# Reshaping a nanobody against a tail assembly chaperone

The target is a tail assembly chaperone from a viral metagenome.

Target sequence: MEGKNRPHPEKLGTEMVRPEVGVELGGKVRRLRMDLNAMCCFQEVTGKNLFDSEVASSISRGMTPADLRALLWACLVHEDKKLTIEQVGGWIGSDNMLEVAQGLSGAFANSMPPPEDTDPKG

Starting nanobody, numbered sequentially like the target: QVQLQESGGGLVQAGGSLRLSCAASGRTSRINVIGWYRQAPGKERELVATIAIGIFTLYADSVRGRFTIARDNAKNTVYLQMNSLNPEDTAVYYCNAAVPLRGYFGPETYWGQGTQVTVSS

Computed backbone of the complex, before any changes:
């Protein structure tokens, strides 16, 4: 396991920006953003509404490869509208799937309020 | 600041089942991705299954339908149920967790020490 020095964050006492999560794809670091536009782009391609509880449950149990590449593509559109789903799918492989999953999870986290402790309410 | 401890590995006959456990300790509340990799002798480490907590789950094609990953929030533990095992599943299985960094590219990742699974024919 190779350790990696993290880039120093912007040092200002204002962490007011929700920076996009970076993932190396197609030879360069690309930033992922999960916003309403990304969710709409995903729905236009897959027919699936991420706010629908059945869709959410399905991807929670196991996302299909087609949905994975569409979601990754949708999160990249903000940075490069010319990307195709096929190009993005070609960048996903066994060698980077963990990084892709981590990047998508980070993009989801950035799109939501910071989580509170999720202790079960008894 | 996260420690991961795998358990549940062992020797099993082809067609059999095992359940692996990964107990997370330390600053676990910020973990947003947790899952399993494996590495067979002479091969590169590969993803087996991972959960983006509260969002989605991914499986490698080679294990889809046979393996199920699940998380027990109360115990900060993730499990890998492995059914219909075959000799090609023989590997060291590693737990992996990620904590997102605010303002950074890439998450902070943590690995366990691994647990051996051996599937005999």
């Amino acid at each position: 396991m190779e350790g990696k020095n993290r880039p120093h964050p912007e040092k200002l006492g204002t962490e007011m920006v929700r920076p996009e999560v970076g993932v190396e794809l197609g030879g360069k670091v690309r930033r992922l953003r999960m916003d309403l536009n990304a969710m709409c782009c995903f729905q236009e391609v897959t027919g699936k509404n991420l706010f629908d509880s059945e869709v959410a449950s399905s991807i929670s149990r196991g996302m299909t490869p087609a949905d994975l590449r569409a979601l990754l593509w949708a999160c990249l559109v903000h940075e490069d509208k010319k990307l195709t789903i096929e190009q993005v799918g070609g960048w996903i492989g066994s060698d980077n799937m963990l990084e892709v999953a981590q990047g998508l999870s980070g993009a989801f986290a950035n799109s939501m309020p910071p989580p509170e402790d999720t202790d079960p309410k008894g | 600041q996260v420690q991961l401890q795998e358990s549940g590995g062992g020797l099993v006959q082809a067609g059999g089942s095992l359940r692996l456990s990964c107990a997370a300790s330390g600053r676990t509340s910020r973990i947003n991705v947790i899952g399993w990799y494996r590495q067979a002798p002479g091969k590169e480490r590969e993803l087996v299954a991972t959960i983006a907590i509260g969002i989605f789950t991914l499986y490698a094609d080679s294990v889809r339908g046979r393996f199920t990953i699940a998380r027990d929030n109360a115990k900060n533990t993730v499990y890998l149920q492995m059914n219909s095992l075959n000799p090609e599943d023989t590997a060291v299985y590693y737990c992996n967790a990620a904590v997102p960094l605010r303002g950074y590219f890439g998450p902070e990742t943590y690995w366990g020490q691994g647990t051996q699974v051996t599937v005999s024919s």

All structures and binding changes here come from computer prediction, and none from laboratory measurement.

## 1. N96E+A98S+Y104Q+T109E

In the binder's CDR3, Asn96, Ala98 and Thr109 graze target Gln102, Asn96 also brushes target Leu98, and Tyr104 has no steady partner. How does N96E+A98S+Y104Q+T109E look for binding?

Very poor: predicted binding deteriorates sharply, and the starting sequence remains the parent. No reliable pose emerges. Two new negative charges may be unwelcome, but none of the four replacements can be singled out.

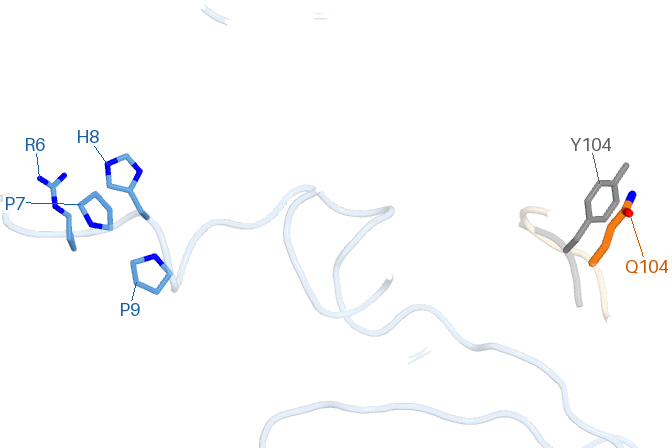
Y104Q is shown with target Arg6, Pro7, His8 and Pro9, with the old side chain gray, the new one orange and target residues blue. In every panel, a dashed line is a polar contact in that particular model; the description keeps to bonds found in a majority of the models.

## 2. I55F

Binder Ile55, in CDR2, rests against target Phe108. Does I55F raise predicted binding?

It does, greatly, and this mutant becomes the parent sequence. Phe55 keeps that contact and adds target Met34, Ile59 and Leu71. The ring probably fills a hydrophobic pocket that isoleucine only begins to enter.

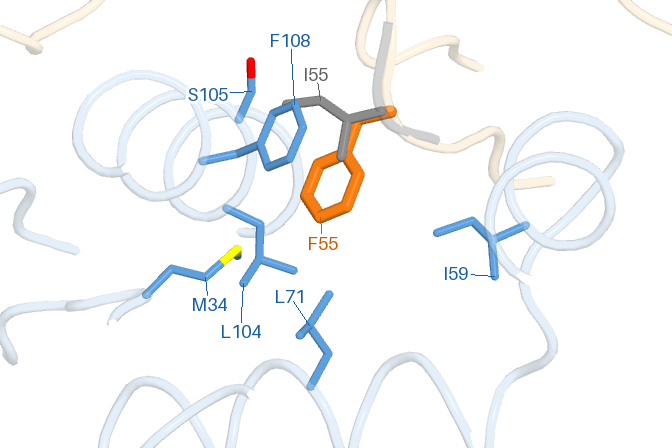
I55F appears among target Met34, Ile59, Leu71 and Phe108.

## 3. T50R+F55P+Y59L+F105L

Binder Phe55 occupies that pocket, Thr50 grazes target Ala101, Tyr59 lies on target Gly62, and Phe105 has no lasting contact. Is T50R+F55P+Y59L+F105L predicted to be the better binder?

No, it is predicted to be far worse, with no trustworthy pose. Proline would remove the ring and could distort CDR2, though the other replacements may share the blame.

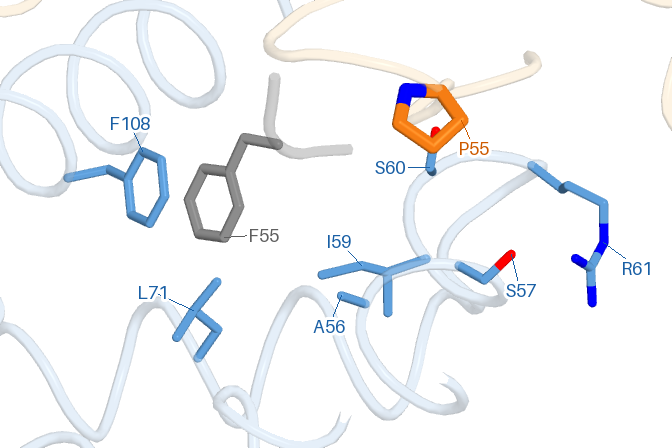
F55P is laid onto the earlier pose, with target Ile59, Leu71 and Phe108.

## 4. R30S+A52V+F55L+P107A

Besides the pocket residue Phe55, consider binder Ala52, which brushes target Ser105, Pro107, which meets target Gln102, and Arg30, which lacks a steady partner. Can you tell whether R30S+A52V+F55L+P107A damages the interface?

Yes, binding is predicted to suffer. Val52 gains packing with target Ala101 and Ser105, but Leu55 retains only target Phe108. The emptier pocket plausibly outweighs the gains.

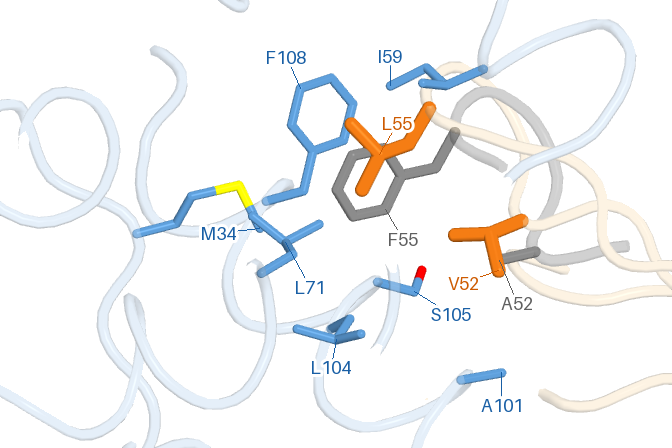
F55L and A52V are drawn with target Met34, Ile59, Leu71, Ala101, Ser105 and Phe108.

## 5. G103S+Y104G

Binder Gly103 and Tyr104, in CDR3, only skim Pro19 in a target loop. How does G103S+Y104G look for binding?

Promising: predicted binding improves, and both replacements join the parent sequence. Gly104 forms a backbone-to-backbone hydrogen bond with target Gly22, while binder Phe105 settles against target Gly22 and Val29. Moving the flexible glycine along by one position may let the two loops pair.

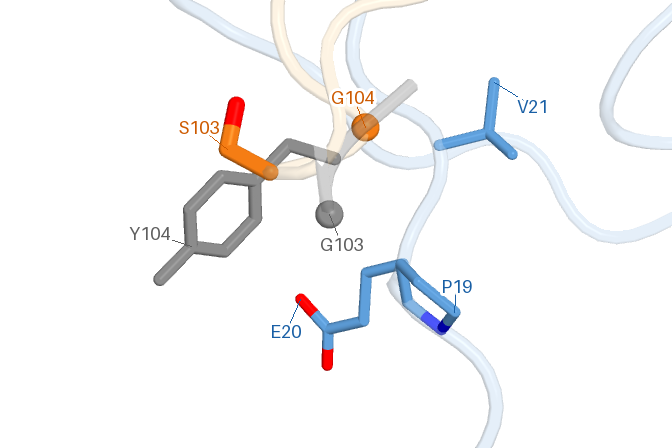
Y104G and G103S are shown by target Pro19, Glu20 and Val21, with the old binder laid onto the new pose.

## 6. P107D

Binder Pro107, further along CDR3, leans on Gln102 in a target helix. Does P107D raise binding?

It doesn't; it lowers predicted binding. Asp107 still meets that glutamine, but binder Thr109 loses its contact with target Leu98. A charged group may be costly to tuck against this helix without a compensating bond.

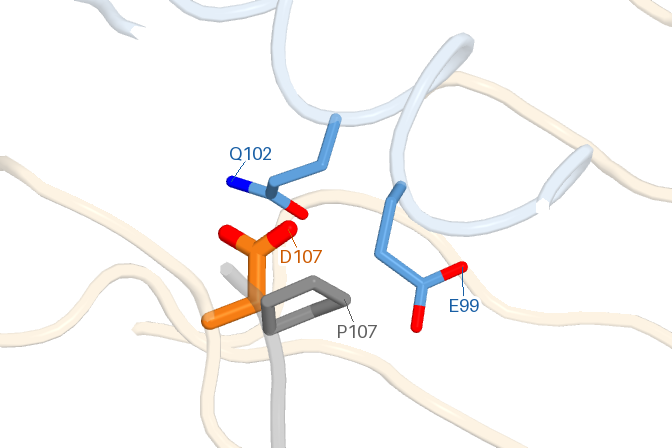
P107D is drawn beside target Glu99 and Gln102.

## 7. P107W

The parent sequence still has Pro107 against target Gln102. Is P107W, with its large aromatic ring, predicted to be the better binder?

No, it is predicted to be worse. Trp107 adds target Val23 and Glu99, yet two hydrogen bonds disappear: binder Asn32 to target Ser105, and binder Gly104 to target Gly22. The bulk seems to buy packing by displacing useful bonds.

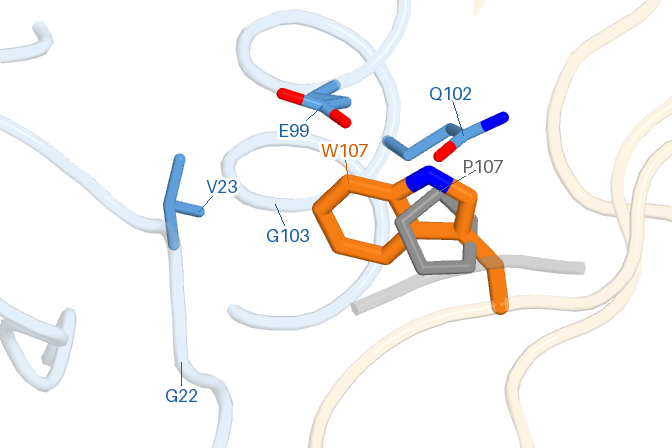
P107W appears with target Gly22, Val23, Glu99 and Gln102.

## 8. F56H

Binder Phe56, in CDR2, nestles among target Ile59, Met63, Ala101 and Leu104. Would you say F56H damages the interface?

Yes, predicted binding suffers badly, and no dependable pose remains. Histidine is aromatic too, but smaller and more polar, so this single replacement suggests that the site needs a full-sized nonpolar ring.

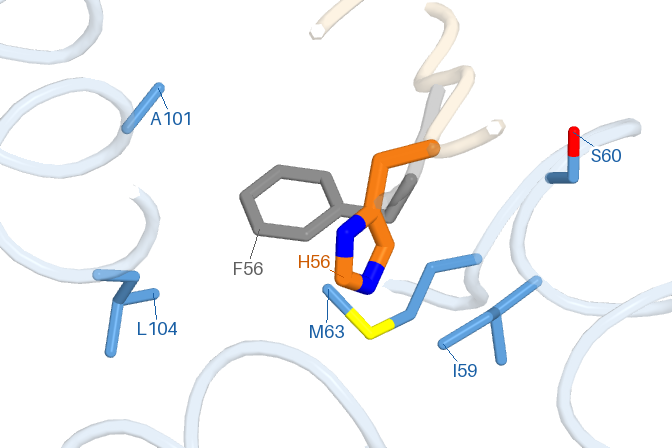
F56H is overlaid on the earlier pose, among target Ile59, Met63, Ala101 and Leu104.

## 9. F56N+T57A+Y59N+G104N

Beside the well-packed Phe56, binder Thr57 hydrogen-bonds to the backbone of target Ile59, Ser60 and Met63. Binder Tyr59 touches target Gly62, and Gly104 bonds to target Gly22. How does F56N+T57A+Y59N+G104N look?

Very poor: predicted binding falls steeply, and the mutant cannot be placed reliably. A polar residue at position 56 is again suspect, but four contact sites change at once.

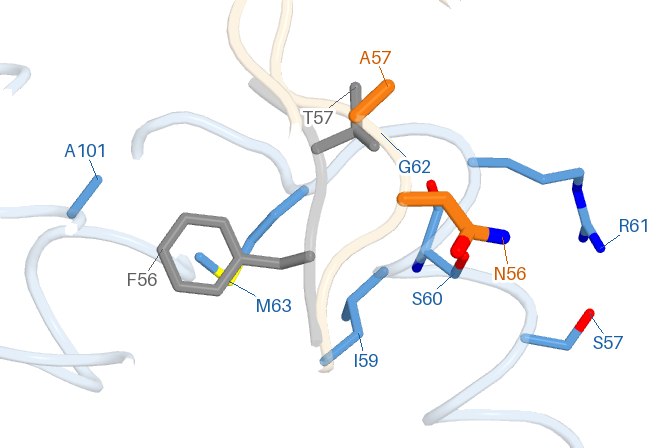
F56N and T57A are laid onto the earlier pose, with target Ile59, Ser60, Met63 and Ala101.

## 10. A98M

Binder Ala98, near the base of CDR3, now sits against target Leu98. Does A98M raise binding?

It doesn't; modelled binding drops. Met98 reaches target Gln102 and Ser105, and the pose shifts. Binder Arg27 gains a salt bridge to target Asp117, but Asn32 loses its hydrogen bond to target Ser105, and Val33 leaves target Ala101 and Gln102. There is probably little spare room here.

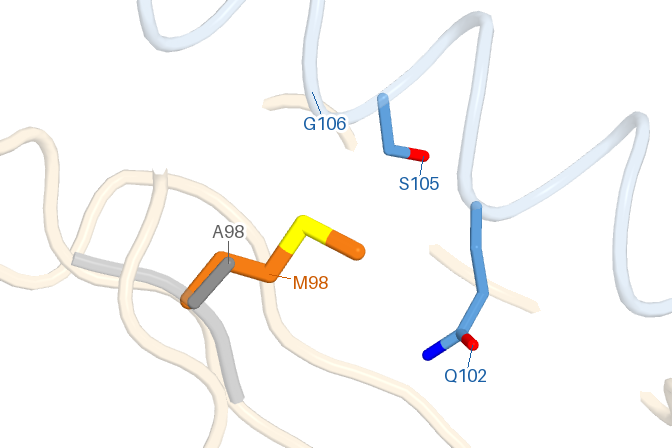
A98M is shown by target Gln102, Ser105 and Gly106, with the old binder laid onto the new pose.

## 11. F56L+N96T+A97I+A98N

Binder Phe56 fills its hydrophobic site, Asn96 and Ala98 contact target Leu98, and Ala97 has no steady partner. Is F56L+N96T+A97I+A98N predicted to bind better?

No, it is predicted to bind far worse. Leu56 holds only target Ile59, and the bond from binder Gly104 to target Gly22 is lost. Being nonpolar may not suffice at position 56, although the CDR3 replacements could also contribute.

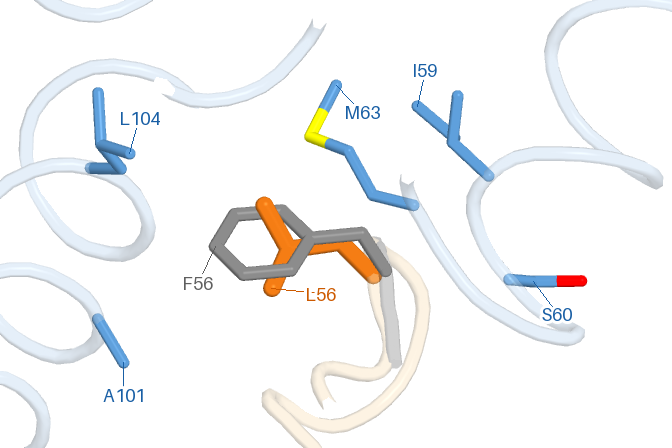
F56L is drawn among target Ile59, Met63, Ala101 and Leu104.

## 12. F55S+R102I+S103M+T109Y

Binder Phe55 sits in its pocket, Arg102 and Ser103 skim the target loop around Pro19, and Thr109 rests on target Leu98. Can you tell whether F55S+R102I+S103M+T109Y harms the interface?

Yes, binding is expected to suffer severely. Without a credible pose, contacts cannot explain why, but a small polar serine would presumably leave the pocket unfilled.

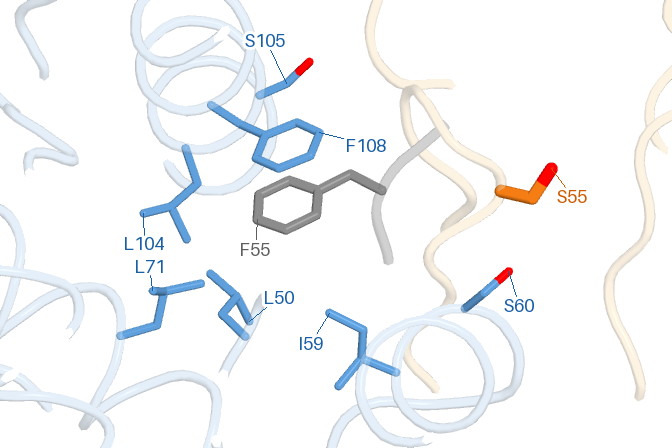
F55S is overlaid on the earlier pose, with target Ile59, Leu71, Leu104 and Phe108.

## 13. T57I+P100I

Binder Thr57 pairs its backbone with target Ile59 and Met63 and bonds its hydroxyl to the backbone of target Ser60. Binder Pro100 grazes target Gln102. How does T57I+P100I look for binding?

Very poor: predicted binding deteriorates greatly. Ile57 keeps the backbone pairing but loses the hydroxyl bond, while Ile100 meets target Gln102 and Gly106. The missing hydroxyl is a plausible cause, though neither replacement is tested alone.

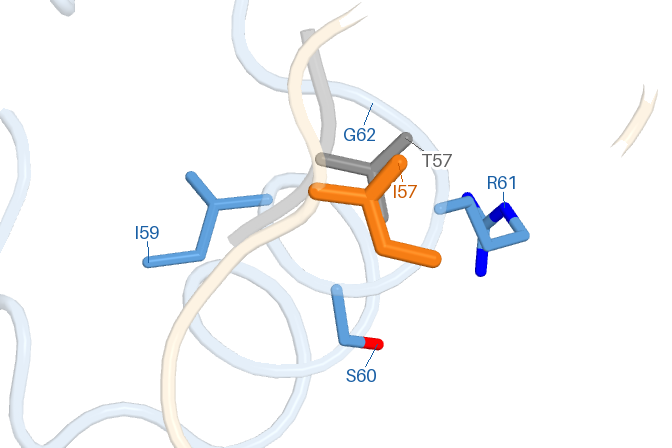
T57I appears alongside target Ile59, Ser60, Arg61 and Gly62.

## 14. P100V+F105I+P107G+T109N

In the binder's CDR3, Pro100 brushes target Gln102 and Pro107 leans on it, Phe105 covers target Gly22 and Val29, and Thr109 touches target Leu98. Does P100V+F105I+P107G+T109N raise predicted binding?

It does, and all four enter the parent sequence. Val100 lies along target Gln102, Ser105 and Gly106, Ile105 keeps the old ring's partners, and Asn109 hydrogen-bonds to target Gln102. Binder Arg102 also gains a backbone hydrogen bond to target Asn110. Removing two prolines may let the loop settle onto the helix, but the credit belongs to the set.

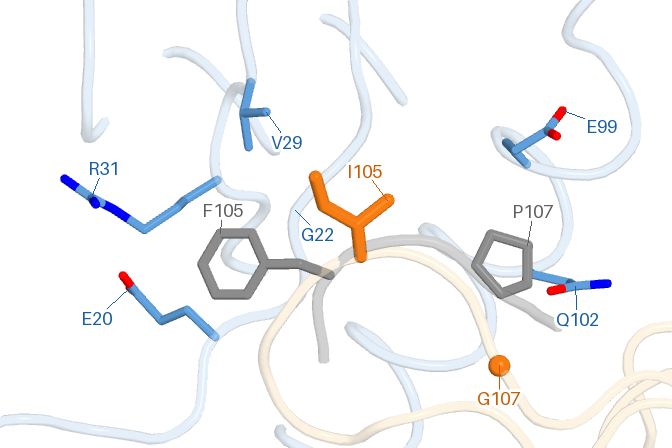
F105I and P107G are drawn with target Gly22, Val29, Glu99 and Gln102.

## 15. F55W

Binder Phe55 contacts target Met34, Ile59, Leu71 and Phe108. Is F55W predicted to be the better binder?

No, it is predicted to be worse. Trp55 loses target Ile59 and keeps the rest. The pocket appears to reward matching shape, which a larger ring does not guarantee.

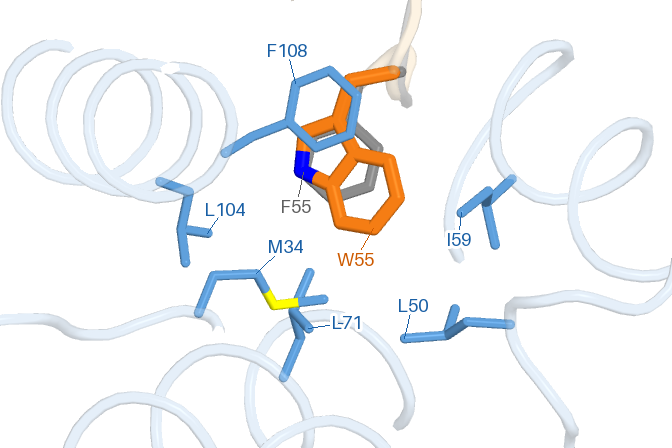
F55W is shown among target Met34, Ile59, Leu71 and Phe108.

## 16. A98H+I105N

Binder Ala98 now touches target Gln102, and Ile105 rests on target Gly22 and Val29. Would you say A98H+I105N damages the interface?

Yes, predicted binding suffers. His98 keeps its partner, but Asn105 moves to target Pro19, and binder Val100 loses its packing on the helix, although Asn32 regains hydrogen bonds to target Ser105. Lost hydrophobic contact at 105, crowding at 98, or both may unseat CDR3.

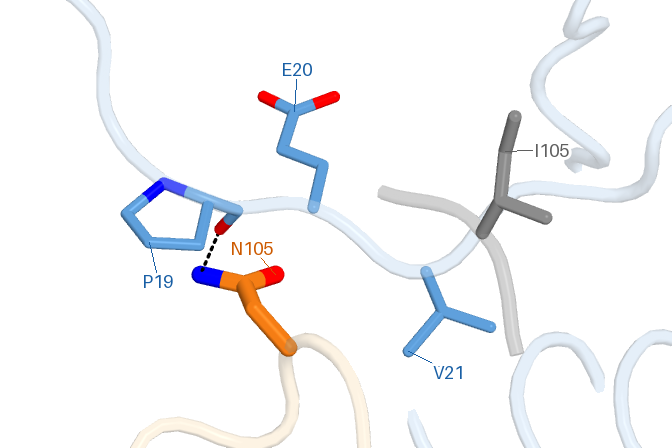
I105N is shown by target Pro19, Glu20 and Val21, with the old binder laid onto the new pose.

## What does this target want from a binder?

The best design is mutant 14, which carries I55F+P100V+G103S+Y104G+F105I+P107G+T109N and is predicted to bind far better than the start.

Final sequence: QVQLQESGGGLVQAGGSLRLSCAASGRTSRINVIGWYRQAPGKERELVATIAIGFFTLYADSVRGRFTIARDNAKNTVYLQMNSLNPEDTAVYYCNAAVVLRSGIGGENYWGQGTQVTVSS

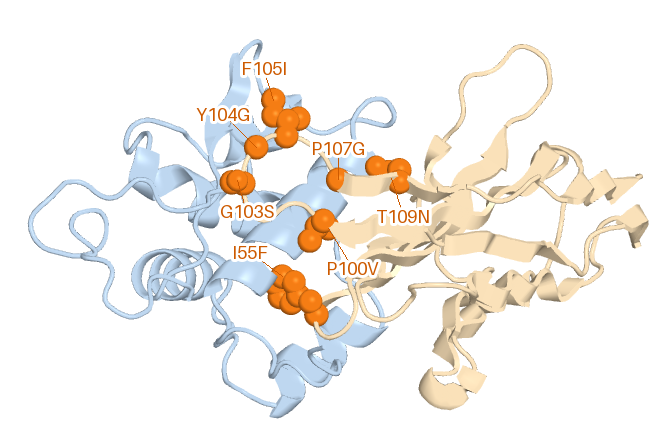
The whole final complex shows the target in pale blue and the binder in pale orange, with side chains that differ from the start as orange spheres.

The predictions favor phenylalanine at binder positions 55 and 56, set into the hydrophobic surface formed by target Met34, Ile59, Met63, Leu71, Leu104 and Phe108. Single replacements support both choices. Beside them, binder Thr57 offers both backbone and hydroxyl to the target's main chain.

In CDR3, where the gains come from grouped replacements, the predictions favor Gly104 for backbone pairing with the target loop, nonpolar Val100 and Ile105 for packing, a flexible Gly107, and Asn109 to bond with target Gln102.

They disfavor aspartate or tryptophan at binder position 107, enlarging Ala98, probably removing the Thr57 hydroxyl, and above all trading either CDR2 phenylalanine for something smaller or more polar.